A binder for this MarR family transcriptional regulator faces a chemically mixed site, where helices and loops set hydroxyl, amide and charged groups among hydrophobic side chains. Covering such a surface means displacing water from polar atoms, so the problem is to bury nonpolar area while leaving those atoms with suitable partners.

The target sequence is: MNDKISDPLSVGELPTPAQEGYLVAEQVGHLIRKAHQRHTAIFQQLSCDKQLTPIQFATLCTVIDRGPSSLTDIVKATAIDQATIRGVVNRLKARHLIELVSDKDDQRKVIVCLTAEGREVVANMIPCAKDITEQTLKNLNPTERVALQFLLHKLNE

The starting design, a 64-residue minibinder, is: QEDEEERRAELEMRFDMAFEEFMQEYGGNGNFDEEDLYDYFADRFDFDDPEVREMFEEMMAELQ

Computed backbone of the complex, before any changes:
């Protein structure tokens, strides 16, 4: 009771964030960072493809779902910045999981297409991706899982 | 051998992850220099390992 209301610091000294009611452990940005790190660690542990990053996998999935896509299309669909996506695409091309085709109307514009090997990698990853999701969410009951997805979508509106 | 190939694959994945994280947190409008990247990677990888140095040099060449 009385411990939360200690004497203020002297003039010229500032109170701590906790004394001002700012608790880092309770901040949404801190909690999101911890959840992201947890998911990334689980992905690394359970991934079927030990070379594939989560962003690389998401990019492959995006292109297979949308069909042939420009870099701009991928940036919009993934919400990942263009510099990161360019690096990702270069790494996927180096693994022969995608190919780049020049756009017939603008030869400077490249279109990303999955190779047959890229499609097989995605198909093989799906069971592991489901296990990654289950492990990431294991502490949540079905109602909490639905609520989490709803709130995350709402947060990003 | 198989153990060497698996070790290299995991190292490459960790390298790609570090680059992606750097770009998302610090890359912004691309306002970073080689020292910024070197410091970030040296904090996470052993640059006494010649494979690490080679991969870093290849990454730097690709950014040009």
């Amino acid at each position: 009771m009385n411990d939360k209301i200690s004497d203020p610091l002297s003039v010229g000294e500032l109170p701590t964030p906790a004394q001002e009611g700012y608790l880092v452990a309770e901040q949404v940005g801190h909690l999101i960072r911890k959840a992201h790190q947890r998911h990334t660690a689980i992905f690394q542990q359970l991934s079927c493809d030990k070379q594939l990053t989560p962003i690389q996998f998401a990019t492959l999935c995006t292109v297979i779902d949308r069909g042939p896509s420009s870099l701009t299309d991928i940036v919009k669909a993934t919400a990942i910045d263009q510099a990161t996506i360019r690096g990702v695409v270069n790494r996927l091309k180096a693994r022969h999981l995608i190919e780049l085709v020049s756009d017939k109307d603008d030869q400077r514009k490249v279109i990303v297409c999955l190779t047959a090997e890229g499609r097989e990698v995605v198909a093989n990853m799906i069971p592991c991706a489901k296990d990654i999701t289950e492990q990431t969410l294991k502490n949540l009951n079905p109602t909490e899982r639905v609520a989490l997805q709803f709130l995350l979508h709402k947060l990003n509106e | 051998q198989e153990d060497e190939e698996e070790r290299r694959a995991e190292l490459e994945m960790r390298f790609d992850m570090a680059f992606e994280e750097f770009m998302q947190e610090y890359g912004g409008n691309g306002n970073f220099d080689e020292e910024d990247l070197y410091d970030y990677f040296a904090d996470r990888f052993d640059f006494d390992d010649p494979e690490v140095r080679e991969m870093f040099e290849e990454m730097m060449a690709e950014l040009q």

All structures and binding effects described here are computed, and none is measured. The binder meets the target mainly through its first helix. Every substitution is in the binder, and each variant is compared with the reference, the best design up to that point, which is initially the starting design.

The first variant combines D16L and Q24R. Binder D16 hydrogen-bonds to target Q56 and forms a salt bridge with target R91, while Q24 only grazes target I55, D81 and T84. The modelled interaction gets much weaker, and no reliable pose emerges. Leucine can make neither polar bond, which is a plausible cause, although the arginine may contribute.

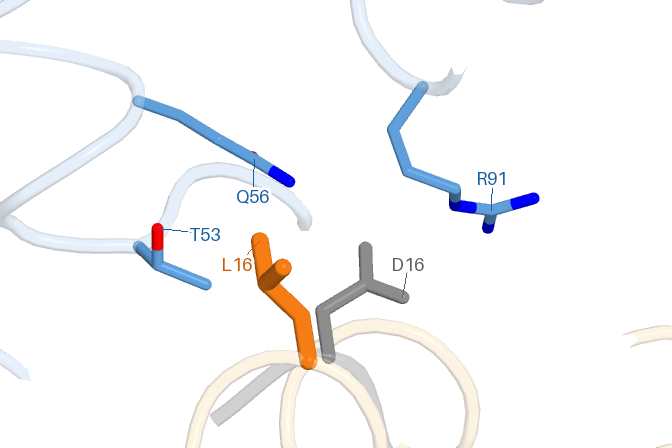
D16L is overlaid on the earlier pose near target T53, Q56 and R91, with the old side chain gray, the new one orange and target residues blue. Throughout, dashed lines are the polar contacts of just the one model drawn; only those that persist from model to model count as bonds in the text.

A9D is paired with E20N. Binder A9 rests against target Q51, and E20 hydrogen-bonds to target T53 while packing on I55, T84 and V88. A large weakening of the modelled interaction follows, with the placement uncertain. Asparagine is shorter than glutamate and uncharged, so it may fail to replace that bond, but A9D also adds charge at a packing contact.

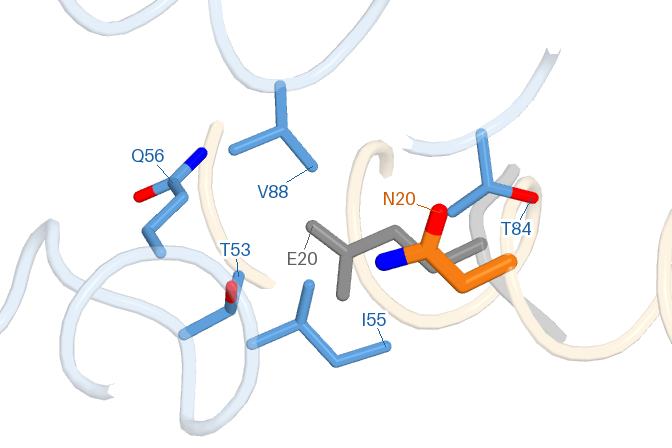
E20N is overlaid on the earlier pose beside target T53, I55, Q56, T84 and V88.

D16E and M23L alter the binder aspartate that engages target Q56 and R91 and a methionine that skims target D81, A83 and T84. The modelled interaction is essentially unchanged, and the reference stays. E16 keeps both polar bonds and touches target T53, while L23 lies against target T84 and G87; elsewhere, some contacts come and others go. Position 16 appears to tolerate extra length if the carboxylate remains.

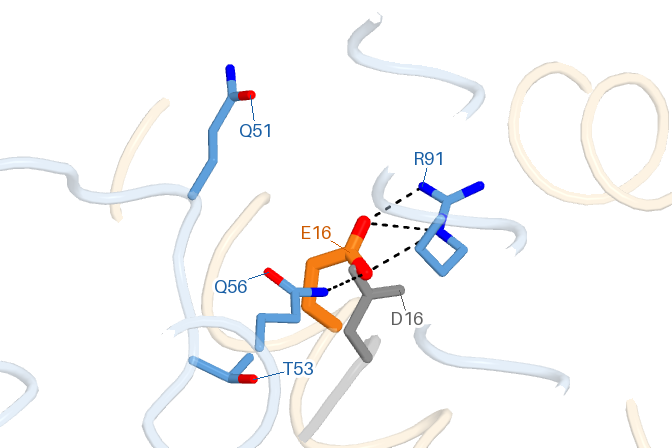
D16E is shown with target Q51, T53, Q56 and R91.

E12Q and D16N turn two binder acids into amides, at positions that hydrogen-bond to target Q51 and Q56 respectively. This weakens the modelled interaction and leaves the pose doubtful. Amides can still hydrogen-bond, but N16 cannot form a salt bridge with target R91, which may explain the loss.

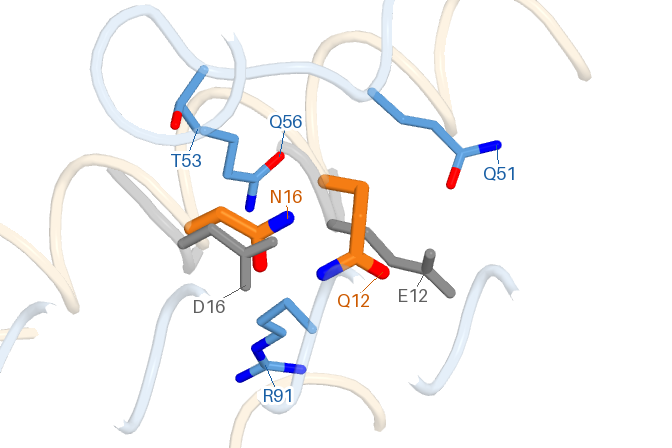
D16N and E12Q are shown with target Q51, T53, Q56 and R91.

In the variant carrying E12L and E20D, the replaced glutamates are the hydrogen-bond partners of target Q51 and T53. The modelled interaction becomes far weaker, with no dependable pose. Aspartate keeps the charge but is one methylene shorter, so reach may matter at position 20, though this pair alone cannot establish that.

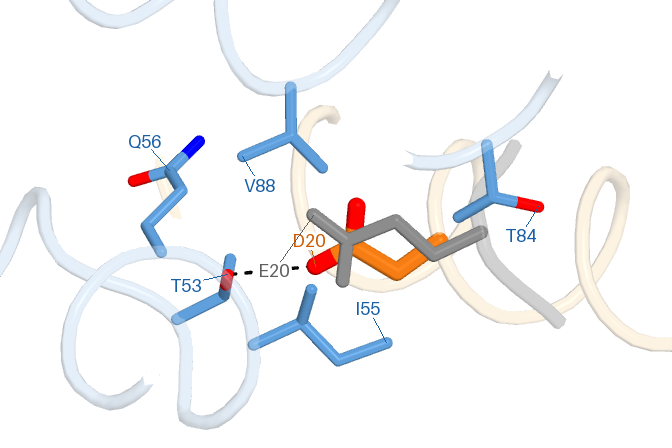
E20D is shown with target T53, I55, Q56, T84 and V88.

E20Y and Q24M replace the binder glutamate at target T53 and the glutamine that brushes target T84. Again the modelled interaction is much weaker and the geometry unresolved. A rigid aromatic ring may fit poorly in the space that glutamate occupies.

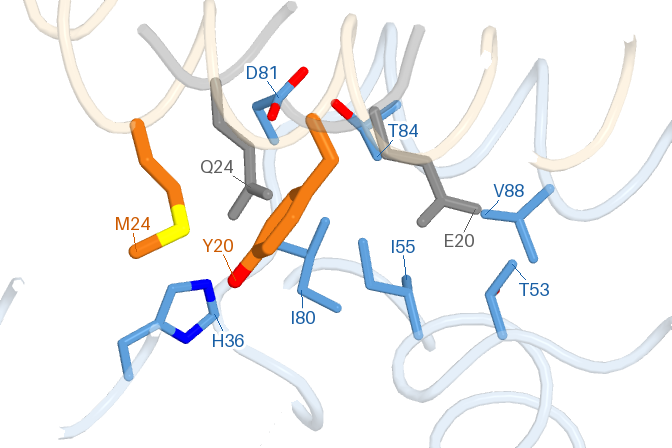
E20Y and Q24M are shown with target H36, T53, I55, I80, D81, T84 and V88.

A9V and E10A change the binder residues lying against target Q51 and K50. The result is a weaker modelled interaction without a trustworthy pose. Branched valine suits a helix less well than alanine, and E10A removes an acid near a lysine; either could be responsible.

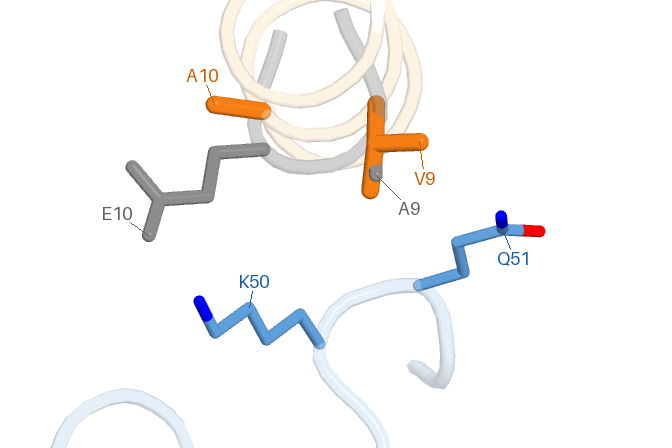
A9V and E10A are shown with target K50 and Q51.

E10G accompanies M17F, affecting the binder's contact with target K50 and its packing on target T53 and P54. The modelled interaction weakens sharply, and the binder cannot be placed with confidence. Glycine tends to destabilize helices, and phenylalanine may be too rigid for the space methionine fills.

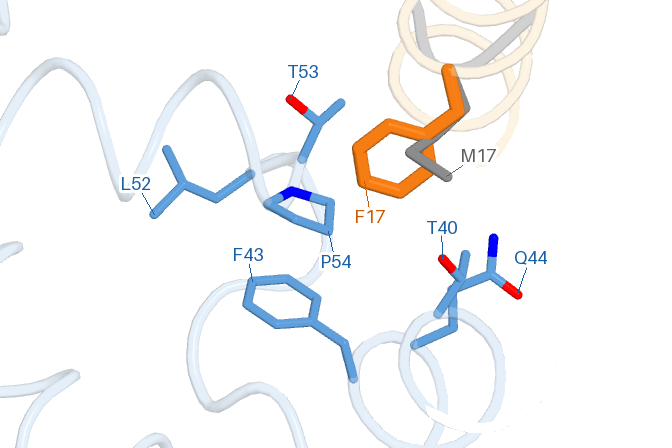
M17F is overlaid on the earlier pose among target T40, F43, Q44, L52, T53 and P54.

E12L is tested alone, replacing the binder glutamate that hydrogen-bonds to target Q51. The modelled interaction gets stronger, and this variant becomes the reference. L12 packs against the same glutamine, suggesting that nonpolar contact is worth more here than the hydrogen bond. The result also points to E20D as the cause of the loss when the two are combined.

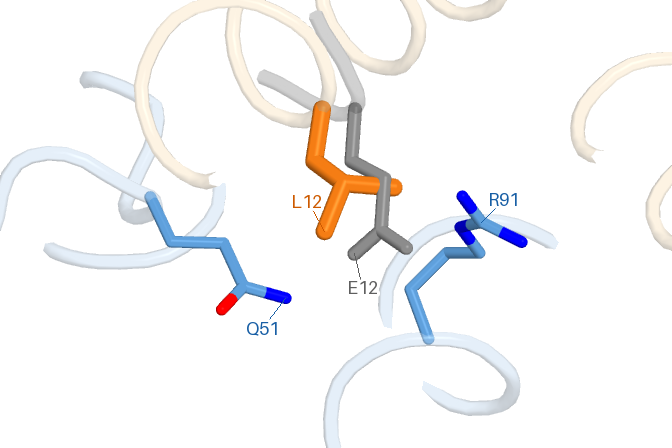
E12L is shown with target Q51 and R91.

E20V, also alone, replaces the binder residue that bonds to target T53 and lies along I55, T84 and V88. The modelled interaction is far weaker, and no clear pose remains. This isolates position 20: despite its hydrophobic neighbors, it seems to need both the length and the polar tip of glutamate.

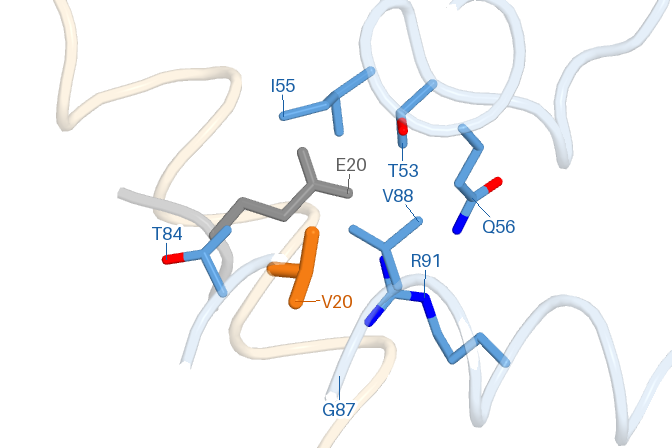
E20V is shown with target T53, I55, Q56, T84, G87, V88 and R91.

F19Y is combined with E20V, changing the binder ring that rests on target G87 along with the partner of target T53. Relative to the reference, the modelled interaction weakens greatly and the pose is uncertain. E20V suffices for such a loss, so little can be said about tyrosine.

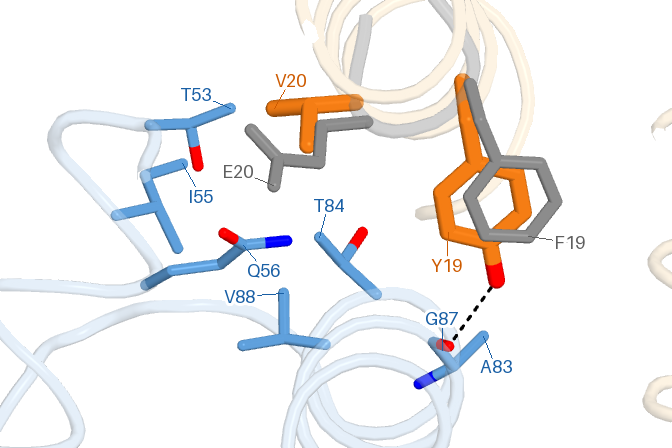
E20V and F19Y are shown with target T53, I55, Q56, A83, T84, G87 and V88.

D16L and Q24R are now applied to the L12 reference, in which binder D16 engages target Q56 and R91 and Q24 packs on target T84. As before, the modelled interaction is much weaker and lacks a credible pose. L12 evidently does not compensate for this pair.

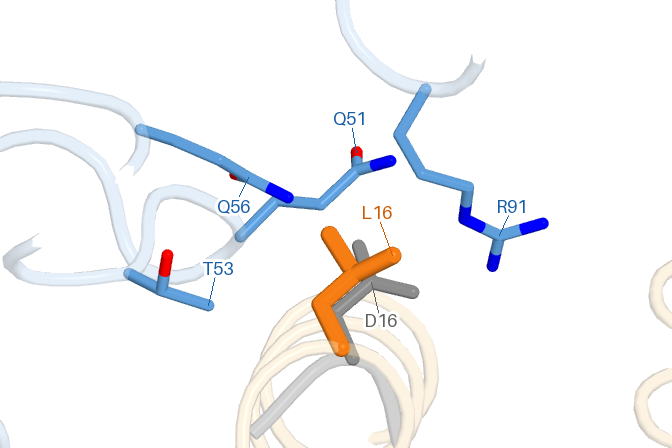
D16L is overlaid on the earlier pose near target Q51, T53, Q56 and R91.

M13F comes with E20G. Binder M13 touches target Q44, Q51 and T53, and E20 bonds to that same threonine. The modelled interaction suffers a large weakening, with no settled placement. Glycine removes the position 20 side chain entirely, which could mask any effect of the phenylalanine.

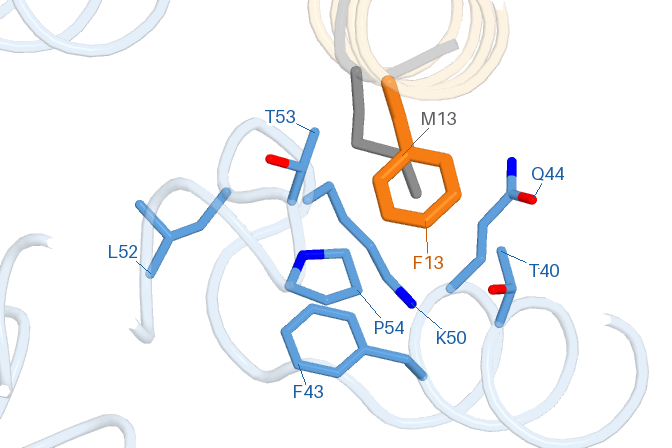
M13F is shown with target T40, F43, Q44, K50, L52, T53 and P54.

L12N and E20A replace the binder leucine on target Q51 and the glutamate at target T53. The modelled interaction is far weaker and the pose unreliable. Alanine favors helices, so the losses at position 20 probably reflect more than helix stability, although L12N may share the blame here.

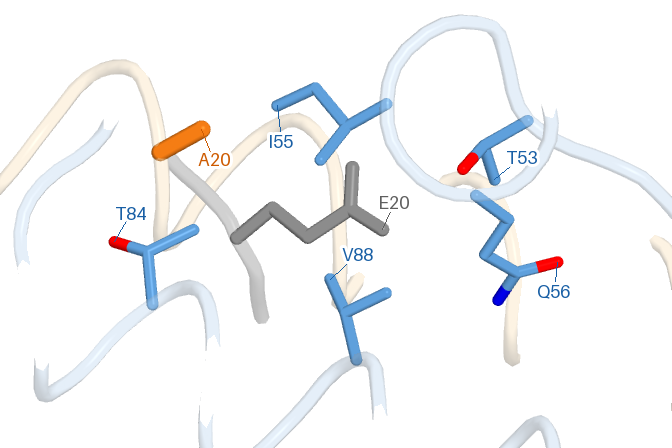
E20A is shown with target T53, I55, Q56, T84 and V88.

Q1N and M13F change a terminal binder residue with no persistent target contact and the methionine against target Q44, Q51 and T53. The modelled interaction strengthens, and both substitutions enter the reference. F13 keeps those neighbors and adds target T40, F43, L52 and P54, while binder E10 and D16 lose packing on target K50 and R91 respectively. Broader burial of the ring is the likely explanation, though it is not separated from Q1N.

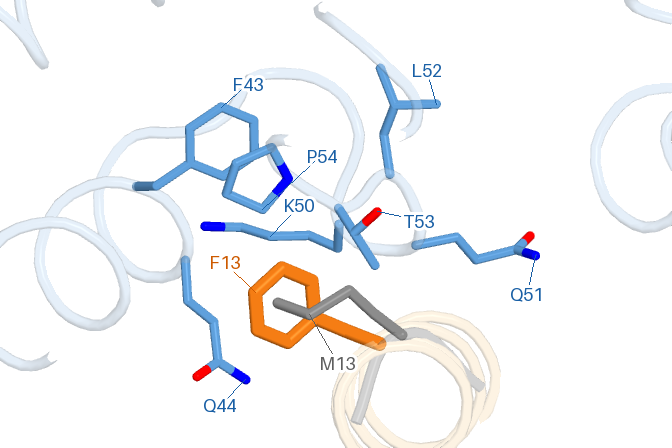
M13F is shown with target F43, Q44, K50, Q51, L52, T53 and P54.

M23L is paired with A61S. Binder M23 now packs on target A83 and T84, whereas A61, in the third helix, makes no lasting contact. The modelled interaction gets stronger, and both are carried forward. L23 touches the same two residues, and binder F19 gains contact with target R91. Leucine may fit this patch better, but it brings no net gain in the earlier variant with D16E, so the cause remains uncertain.

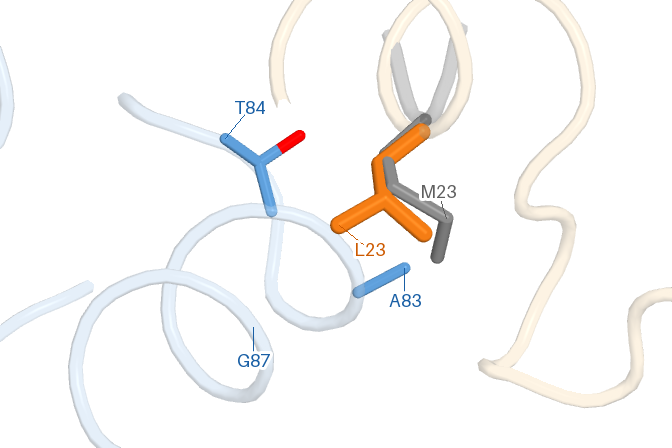
M23L is shown with target A83, T84 and G87.

E25Q and G27A alter a binder residue with no steady target contact and a loop glycine that just reaches target A83. The modelled interaction stays about the same, and neither is kept. Neither new side chain holds a contact, consistent with peripheral positions.

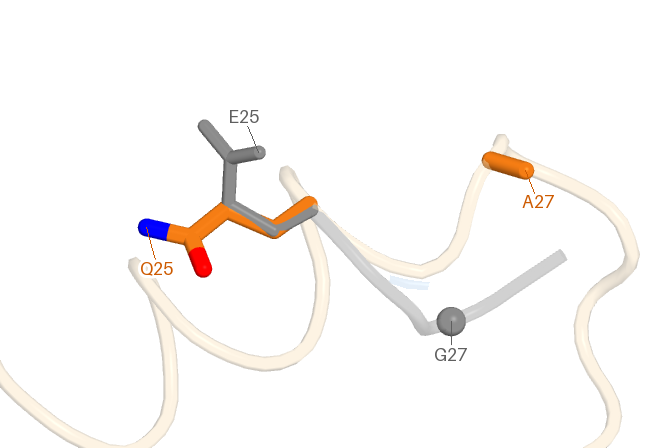
G27A and E25Q are shown with the old binder overlaid on the new pose and no target residue close enough to draw.

F56Y adds a hydroxyl to a third-helix binder residue that makes no stable contact with the target. There is no appreciable change in the modelled interaction, so the reference stands. Y56 also stays off the interface, which probably explains this, although binder M17 loses contact with target T40.

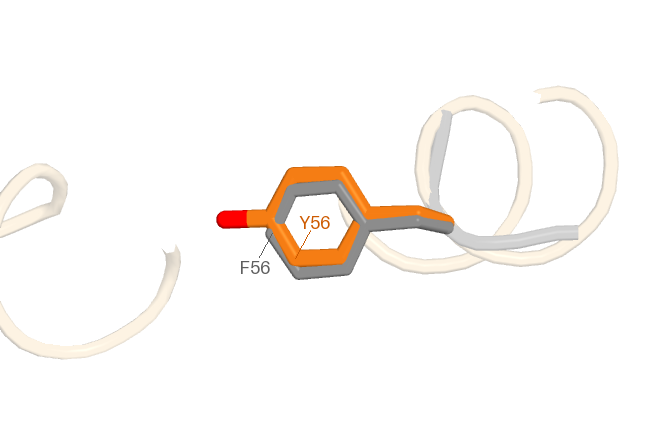
F56Y is shown with no target residue close enough to draw.

The best design carries Q1N, E12L, M13F, M23L and A61S. Its modelled interaction is much stronger than that of the starting design, and its interface is predicted with confidence.

Its sequence is: NEDEEERRAELLFRFDMAFEEFLQEYGGNGNFDEEDLYDYFADRFDFDDPEVREMFEEMMSELQ

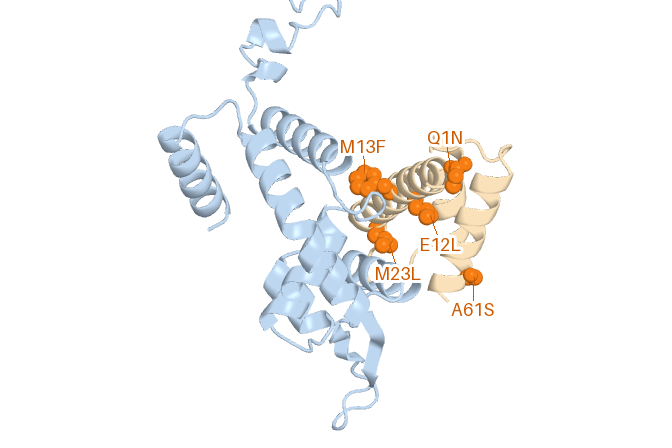
The final complex is shown with the target pale blue, the binder pale orange and the side chains that differ from the start as orange spheres.

For this target, the predictions favor a helix that holds two acids amid nonpolar packing. Binder position 20 is best left as glutamate, bonding to target T53 and lying along I55 and V88. Position 16 appears to need a carboxylate, aspartate or glutamate, for target Q56 and R91. Around these, the models favor leucine at 12 against target Q51, phenylalanine at 13 in the patch bounded by target T40, F43, L52 and P54, and, less certainly, leucine at 23 over target A83 and T84. Binder A9, M17 and F19 extend the packing, and M59 and E62 reach target R91 from the third helix. The predictions argue against shortening or enlarging residue 20 and against neutralizing residue 16. On evidence from paired substitutions only, they also disfavor larger residues at 9, glycine or alanine at 10, and an aromatic ring at 17.